# Reviewing nanobody mutations against SdpR

The target was SdpR, a bacterial transcriptional repressor. Its binding site spanned helices, strands and connecting loops, and mixed many basic side chains with hydrophobic and polar patches.

Target sequence: MAMKSANPTYDVYTAIADPTRRALLLRLSHEGERNVSELLEPFSISQPAVSKHLRILREAGLVRSRKKGRVRLYAVEASKLQEVHDWVSHFEKYWDDKLGALGEYLDKQKNSKRKT

Starting nanobody: QVKLEESGGGSVQAGGSLRLSCAASGHTDSVLSMGWFRQVPGKEREGVARIFIYEGRTWYADSVRDRFTISQDNAKNTVYLQMNSLKLEDTAIYYCTLIKQIDDDSPDVYYVWGQGTQVTVSS

Backbone model:
């Protein structure tokens, strides 16, 4: 399946490519539910970027929203990030092979006389 | 449809105090936050303090932290900015603002701005 061109909705990889959108997800993860005003930069009076970013994240399924009274709250929805985790996991062998090699080296040190 | 009425500005000597008020009237449903920006002529507006109506949390610019306090009354339609230990560099036009949700299904917001009130700090 093409991640960027064959689907009218945003895919997860396109949505997280932008560093601002990654920062928004991390903020929501650490802080919990927030309304839009809480996500704005303090000195900025131009807000289309944050609203656009939240819309993209919601369309990609990475943010959910709910009403509480008259206010809409946004929260991270991390289930589709498992797709990213699964893809990245294919590269773990470069990390595990180094740890495995170190472990084999340490086992050889343990089985032979200590050097002192 | 939302109006902001500011008061409390004026002149004060350095080290003094002022208290600004901002009352919101009209359609105040879906107000997310209220706060203050300030502007020195010829420069861009900068954020000063903000209170987030939903949780009551506050934010302050580093330049005013520990000197200024934002608060709201029980009705939550009026906010106050207590400005203590005023410095020459605090001289500016102070604008009350609020941020309001445009509708229930969108992350879009808009600002409403007051007319501004002059604060002048002299030595």
């Amino acid at each position: 399946m093409a991640m960027k061109s064959a689907n009218p909705t945003y895919d997860v990889y396109t949505a997280i490519a932008d560093p601002t959108r990654r920062a928004l997800l991390l903020r929501l993860s650490h802080e919990g539910e927030r309304n839009v005003s809480e996500l704005l930069e303090p000195f900025s009076i131009s807000q289309p970027a944050v609203s656009k970013h939240l819309r993209i994240l919601r369309e990609a399924g990475l943010v959910r929203s709910r009403k509480k009274g008259r206010v809409r709250l946004y929260a991270v929805e991390a289930s589709k990030l498992q797709e990213v985790h699964d893809w990245v996991s294919h590269f773990e062998k470069y990390w595990d092979d180094k740890l495995g090699a170190l472990g084999e080296y340490l086992d050889k040190q343990k089985n032979s006389k200590r050097k002192t | 449809q939302v109006k902001l009425e500011e008061s409390g500005g004026g002149s004060v000597q350095a080290g003094g105090s002022l208290r600004l008020s901002c009352a919101a009237s009209g359609h105040t449903d879906s107000v997310l936050s209220m706060g203050w920006f300030r502007q020195v002529p010829g420069k861009e507006r900068e954020g000063v303090a903000r209170i987030f109506i939903y949780e009551g949390r506050t934010w302050y610019a580093d330049s005013v932290r520990d000197r200024f306090t934002i608060s709201q009354d029980n009705a939550k339609n009026t906010v106050y900015l207590q400005m203590n230990s005023l410095k020459l560099e605090d001289t500016a036009i102070y604008y009350c603002t609020l941020i309001k949700q445009i509708d229930d299904d969108s992350p879009d917001v808009y600002y409403v701005w007051g007319q501004g009130t002059q604060v002048t700090v002299s030595s």

All structures and binding effects here were predicted by computation, and none was measured. Numbering is sequential along each chain rather than following an antibody scheme. A script chose the mutations and applied them to the incumbent, the best design so far.

## I99S

Binder Ile99, in CDR3, rested against target Ser37. With I99S, predicted binding deteriorated sharply, and the starting design remained the incumbent. No reliable bound arrangement emerged, so new contacts could not be assigned. Serine probably removed nonpolar bulk needed to seat the loop.

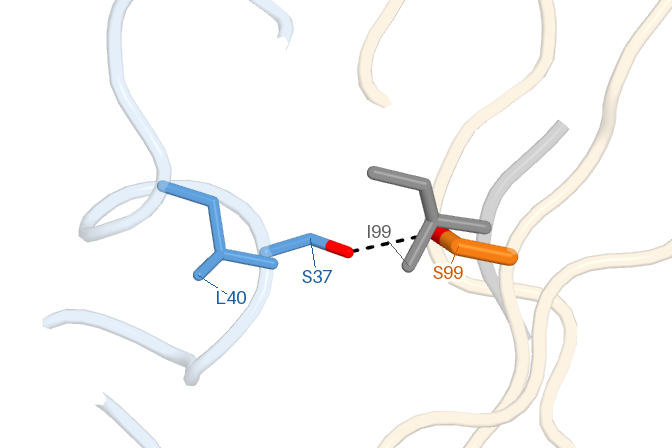
I99S near target Ser37 and Leu40, with the old side chain gray, the new one orange and target residues blue. In every panel, a dashed line is a polar contact in that particular model; the text goes by what most predictions agree on, which may be fewer bonds.

## S30I and P107Q

Binder Ser30 in CDR1 only grazed target Arg70. Binder Pro107 in CDR3 nestled among target Ser51, Leu54, Arg55 and Tyr74, its backbone hydrogen-bonded to Ser51. Together, S30I and P107Q were very harmful to predicted binding and were discarded.

The complex could not be modelled with confidence. Replacing a rigid, well-packed proline with flexible, polar glutamine seemed the likelier cause, but neither mutation was tested alone.

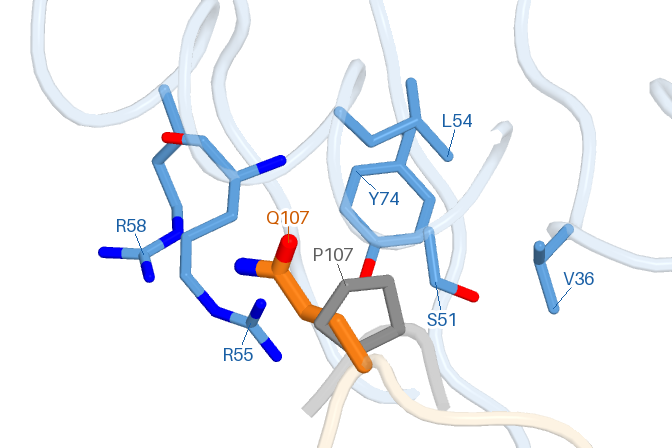
P107Q among target Val36, Ser51, Leu54, Arg55, Arg58 and Tyr74.

## D29I

In CDR1, binder Asp29 lay against target Arg70 and formed a salt bridge with it. The D29I design roughly matched the incumbent as a predicted binder and was not kept. Isoleucine still touched Arg70 without the charge pairing, while binder Arg50 gained a hydrogen bond to the backbone of target Pro42. The salt bridge appeared dispensable, or its loss was offset.

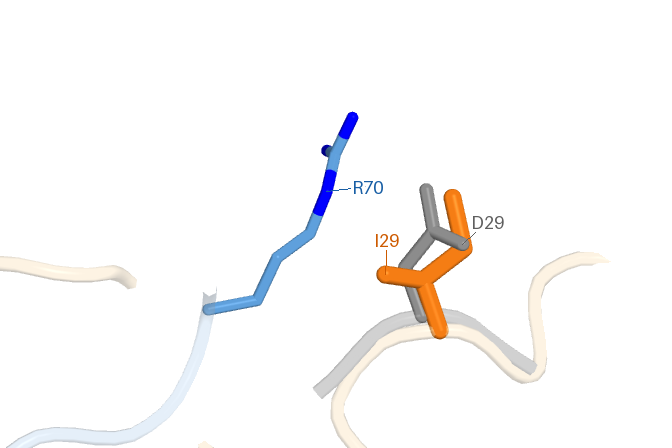
D29I beside target Arg70.

## E55R and R57D

These mutations reversed two CDR2 charges. Binder Glu55 sat near the similarly charged target Glu38, while binder Arg57 formed a salt bridge with Glu38 but lay close to target Arg34. The predicted consequence for complex formation was a gain, and both mutations entered the incumbent.

The new binder Arg55 took over the bridge to Glu38, hydrogen-bonded to the backbone of target Glu33, and lay against Glu38 and Arg34 despite the latter's positive charge. Binder Asp57 made no lasting contact. Binder Arg50, Val109 and Tyr111 gained contacts with target Pro42, Pro48 and Ser44, respectively. Turning repulsion into attraction at binder position 55 plausibly helped, although the gain belonged to the pair.

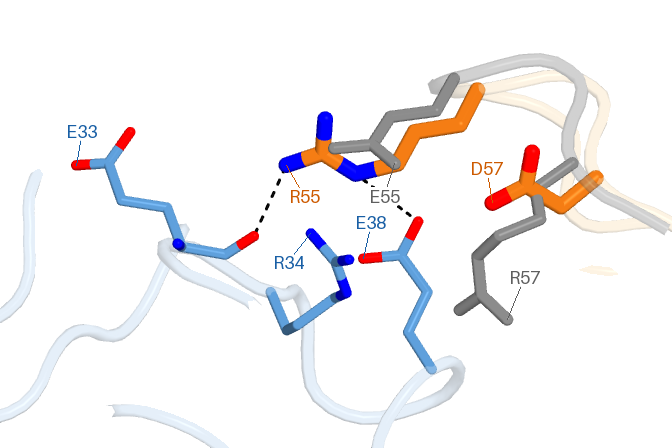
E55R and R57D with target Glu33, Arg34 and Glu38.

## R55W and W59I

Binder Arg55 engaged target Glu33, Arg34 and Glu38, and its CDR2 neighbor Trp59 leaned on target Pro42. Judged against the incumbent, the modelled hold with R55W and W59I was neither firmer nor looser, and neither was retained.

Binder Trp55 packed against Glu38 and hydrogen-bonded to it, while Ile59 reached target Pro42 and Phe43. A neutral hydrogen-bond donor may therefore have sufficed beside Glu38, though the two mutations could have compensated for each other.

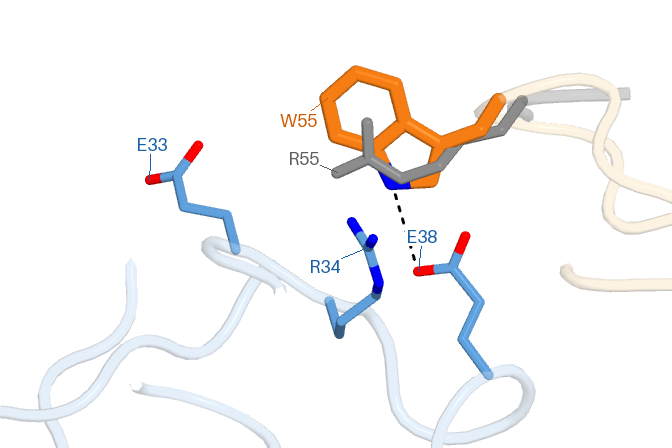
R55W with target Glu33, Arg34 and Glu38.

## D104E

Binder Asp104 in CDR3 met target Lys67 through packing and a salt bridge, and made a backbone hydrogen bond to target Arg72. D104E tended to leave predicted binding alone, so the incumbent stood. Glutamate preserved these interactions, suggesting that the flexible lysine could accommodate a longer acid.

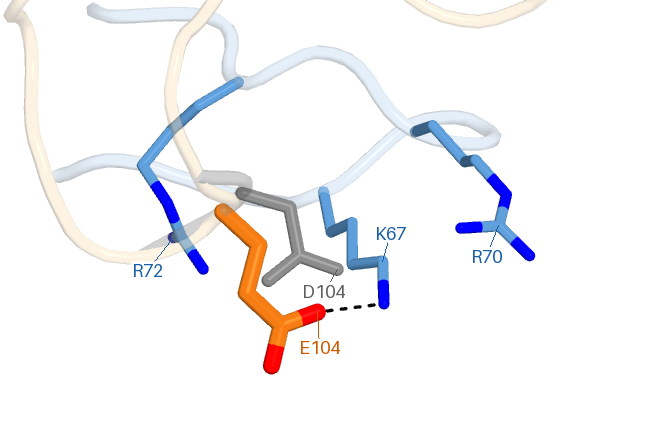
D104E with target Lys67, Arg70 and Arg72.

## Q101E

Binder Gln101 in CDR3 hydrogen-bonded to the backbones of target Arg70 and Arg72. With Q101E, computed binding held steady, and the mutation was set aside.

Glutamate kept the bond to Arg72 but lost that to Arg70, consistent with removal of the amide donor. Binder Ser30 picked up a bond to that backbone, perhaps compensating, while binder Asp104 stopped packing against target Lys67.

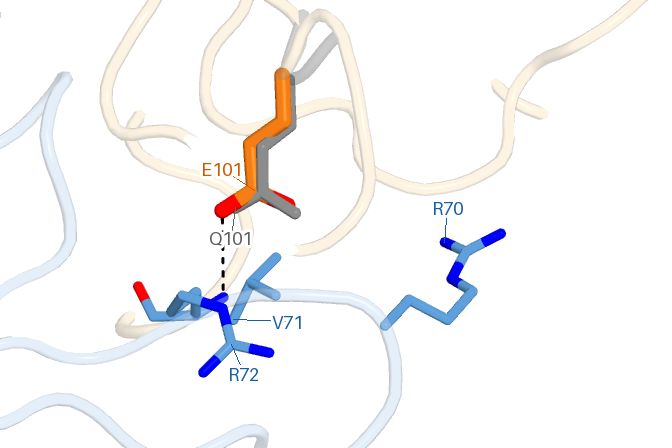
Q101E alongside target Arg70, Val71 and Arg72.

## D29E and D104Q

Binder Asp29 and Asp104 formed salt bridges with target Arg70 and Lys67, respectively. For predicted binding, combining D29E and D104Q was inconsequential, and the incumbent stayed.

Both bridges disappeared, but the packing remained. Binder Gln104 hydrogen-bonded to Lys67 and kept its backbone bond to target Arg72, while binder Ser30 gained a bond to the Arg70 backbone. Neither charge pair seemed essential when such contacts were available.

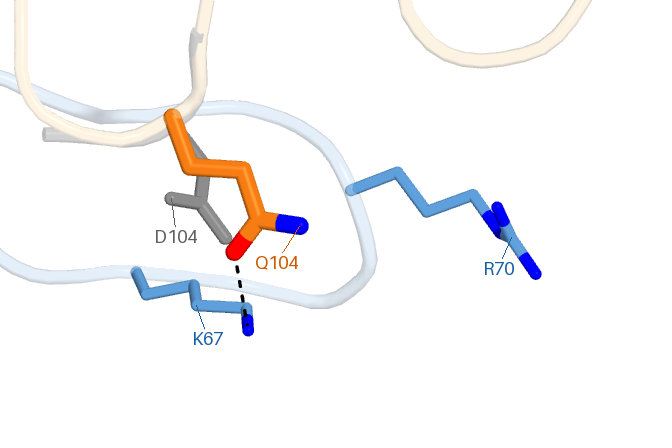
D104Q near target Lys67 and Arg70.

## R55E

R55E restored the original glutamate in place of binder Arg55, which contacted target Glu33 and Arg34 and paired with Glu38. The incumbent was predicted to be by far the better binder and was retained.

Binder Glu55 pressed against Glu38, bringing like charges together. Binder Tyr54 exchanged its contacts with target Lys68 for packing on Val71, binder Arg50 lost its bond to target Pro42, and binder Ile99 reached target Leu40. Unlike the starting nanobody, this design also lacked Arg57 to pair with target Glu38, so unrelieved repulsion probably explained the large loss.

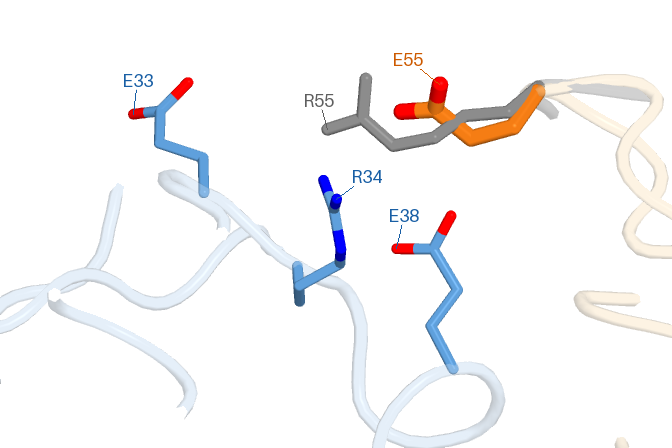
R55E with target Glu33, Arg34 and Glu38.

## F52Y

Binder Phe52 in CDR2 lay across target Ser37 and Glu38. F52Y brought a predicted gain in complex formation, and this design became the incumbent. Tyrosine touched the same residues with no new hydrogen bond evident, so the contacts did not explain the gain. Its hydroxyl may have suited the polar surroundings while the ring preserved the packing.

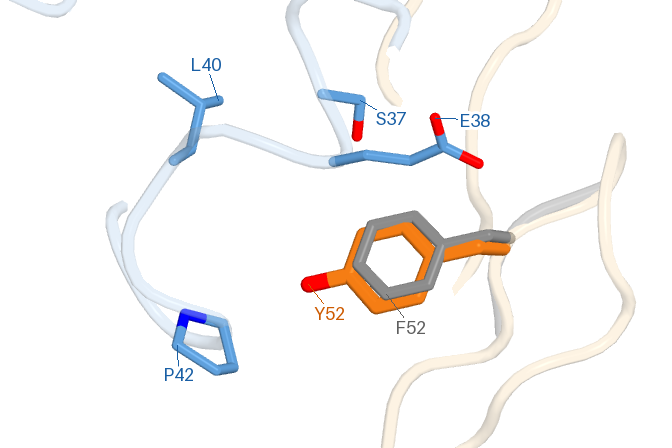
F52Y with target Ser37, Glu38, Leu40 and Pro42.

## I53T

Binder Ile53 in CDR2 had no persistent contact with the target. The I53T design's predicted grip was about as firm as the incumbent's, and it was not adopted. Threonine also stayed clear of the target, which probably explained the tolerance, although binder Trp59 gained contact with target Phe43.

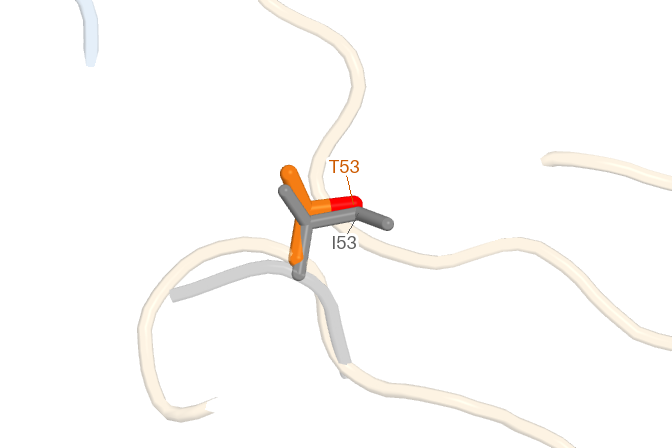
I53T, with no target residue close enough to be drawn.

## V109N

Binder Val109 in CDR3 sat against target Val36 and Pro48. V109N left modelled binding essentially alone and was not carried forward. Asparagine kept the Val36 contact and traded Pro48 for a hydrogen bond to target Ser51. Binder Phe37 and Trp59 also reached target Ser44 and Phe43, respectively. These additions may have balanced the lost hydrophobic contact.

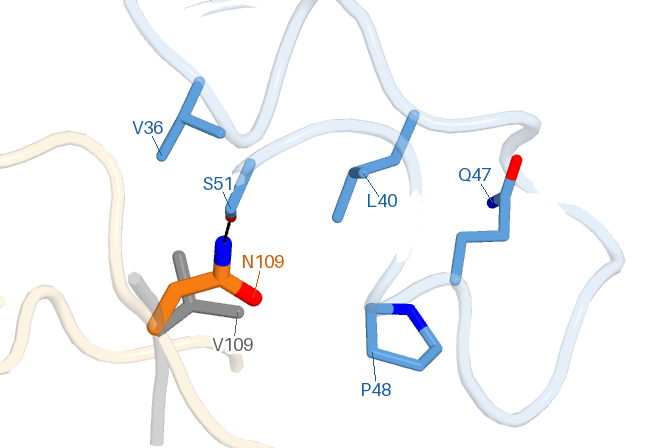
V109N among target Val36, Leu40, Gln47, Pro48 and Ser51.

## S30D

Binder Ser30 made only glancing contact with target Arg70. Predicted binding held steady after S30D, leaving the incumbent in place. Aspartate likewise just brushed Arg70 and formed no salt bridge. A nearby opposite charge apparently offered little without the geometry to pair.

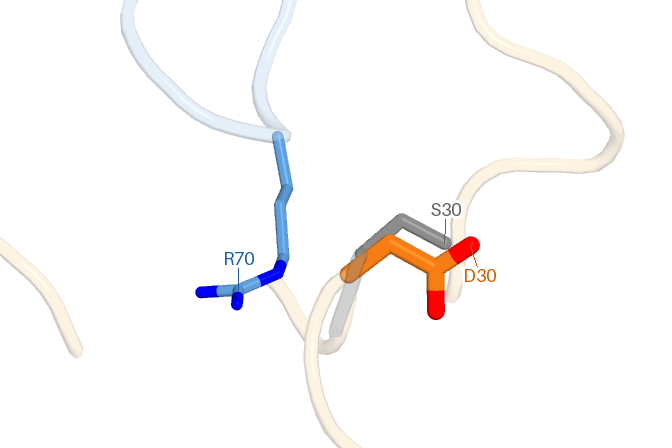
S30D near target Arg70.

## I99T

I99T replaced the binder isoleucine resting on target Ser37 with a smaller, polar residue that was still branched. It was harmful to predicted binding and was rejected.

Threonine hydrogen-bonded to Ser37, but binder Arg50 lost its bond to target Pro42, and binder Gln101 lost its packing against target Val71. Together with the larger loss from serine, this suggested that nonpolar bulk mattered more here than a hydrogen bond, even opposite a polar residue.

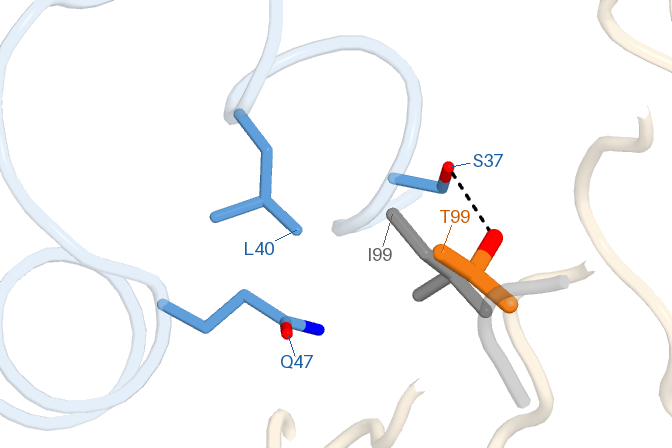
I99T with target Ser37, Leu40 and Gln47.

## I102V

Binder Ile102 in CDR3 made no sustained target contact. The I102V design outperformed the incumbent as a predicted binder and replaced it.

Valine made no sustained contact either. Elsewhere, binder Ser30 settled against target Arg70, and binder Arg55 lost its bond to target Glu33. These shifts did not clearly explain the gain, which may have reflected a change in loop shape.

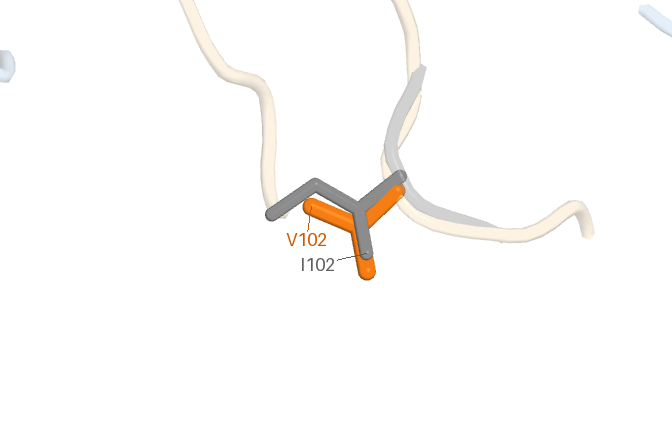
I102V, with no target residue near enough to appear.

## P107V

Binder Pro107 fitted against target Ser51, Leu54, Arg55 and Tyr74. The computed consequence of P107V was a loss in binding, so proline stayed.

Valine kept those contacts and the backbone bond to Ser51. However, binder Ser30 and Gln101 lost their interactions with target Arg70, while binder Arg55 regained its bond to target Glu33. Proline's ring restricts the backbone, so it probably held CDR3 in a shape that hydrophobic packing alone could not maintain.

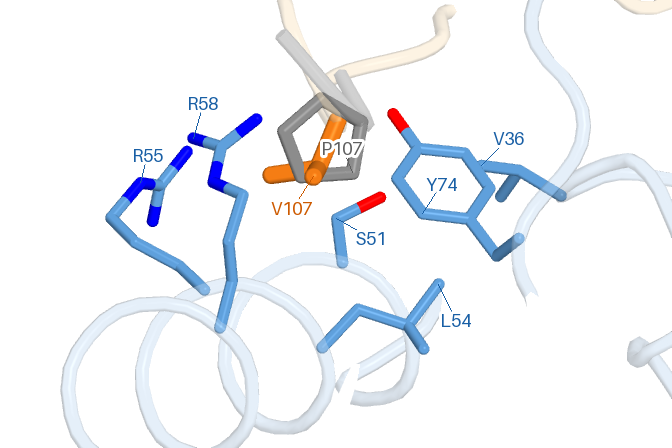
P107V among target Val36, Ser51, Leu54, Arg55, Arg58 and Tyr74.

## The resulting design and what SdpR favored

The best design carried F52Y, E55R, R57D and I102V. It was predicted to bind far better than the starting nanobody, with moderate confidence in its modelled interface.

Final sequence: QVKLEESGGGSVQAGGSLRLSCAASGHTDSVLSMGWFRQVPGKEREGVARIYIYRGDTWYADSVRDRFTISQDNAKNTVYLQMNSLKLEDTAIYYCTLIKQVDDDSPDVYYVWGQGTQVTVSS

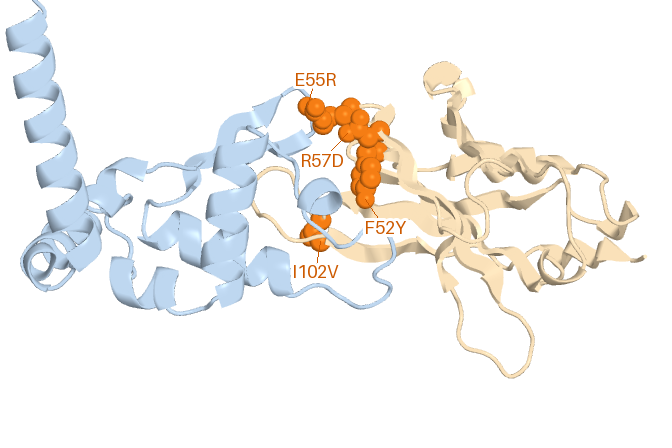
The final complex, with the target pale blue, the binder pale orange and side chains that differ from the start as orange spheres.

In binder CDR3, the predictions favored a bulky nonpolar residue at 99 against target Ser37, and proline at 107 against the patch around target Leu54 and Tyr74. Valine was preferred to isoleucine at binder position 102, apparently indirectly. In CDR2, they favored tyrosine at 52 and the Arg55–Asp57 combination, which placed a positive hydrogen-bond donor against target Glu38, although the final model no longer showed that salt bridge.

Binder framework residues Phe37 and Trp113, with Tyr111 of CDR3, covered target Ile45, while binder Asp105 and Asp108 paired with target Arg72 and Arg55, respectively. These aromatic and acidic residues were never varied, so their importance remained untested. Binder positions 29, 30, 53, 101, 104 and 109 each tolerated at least one substitution without predicted benefit.

The predictions argued against small polar residues at binder position 99, against replacing binder Pro107, and against leaving acids at both binder positions 55 and 57 near target Glu38.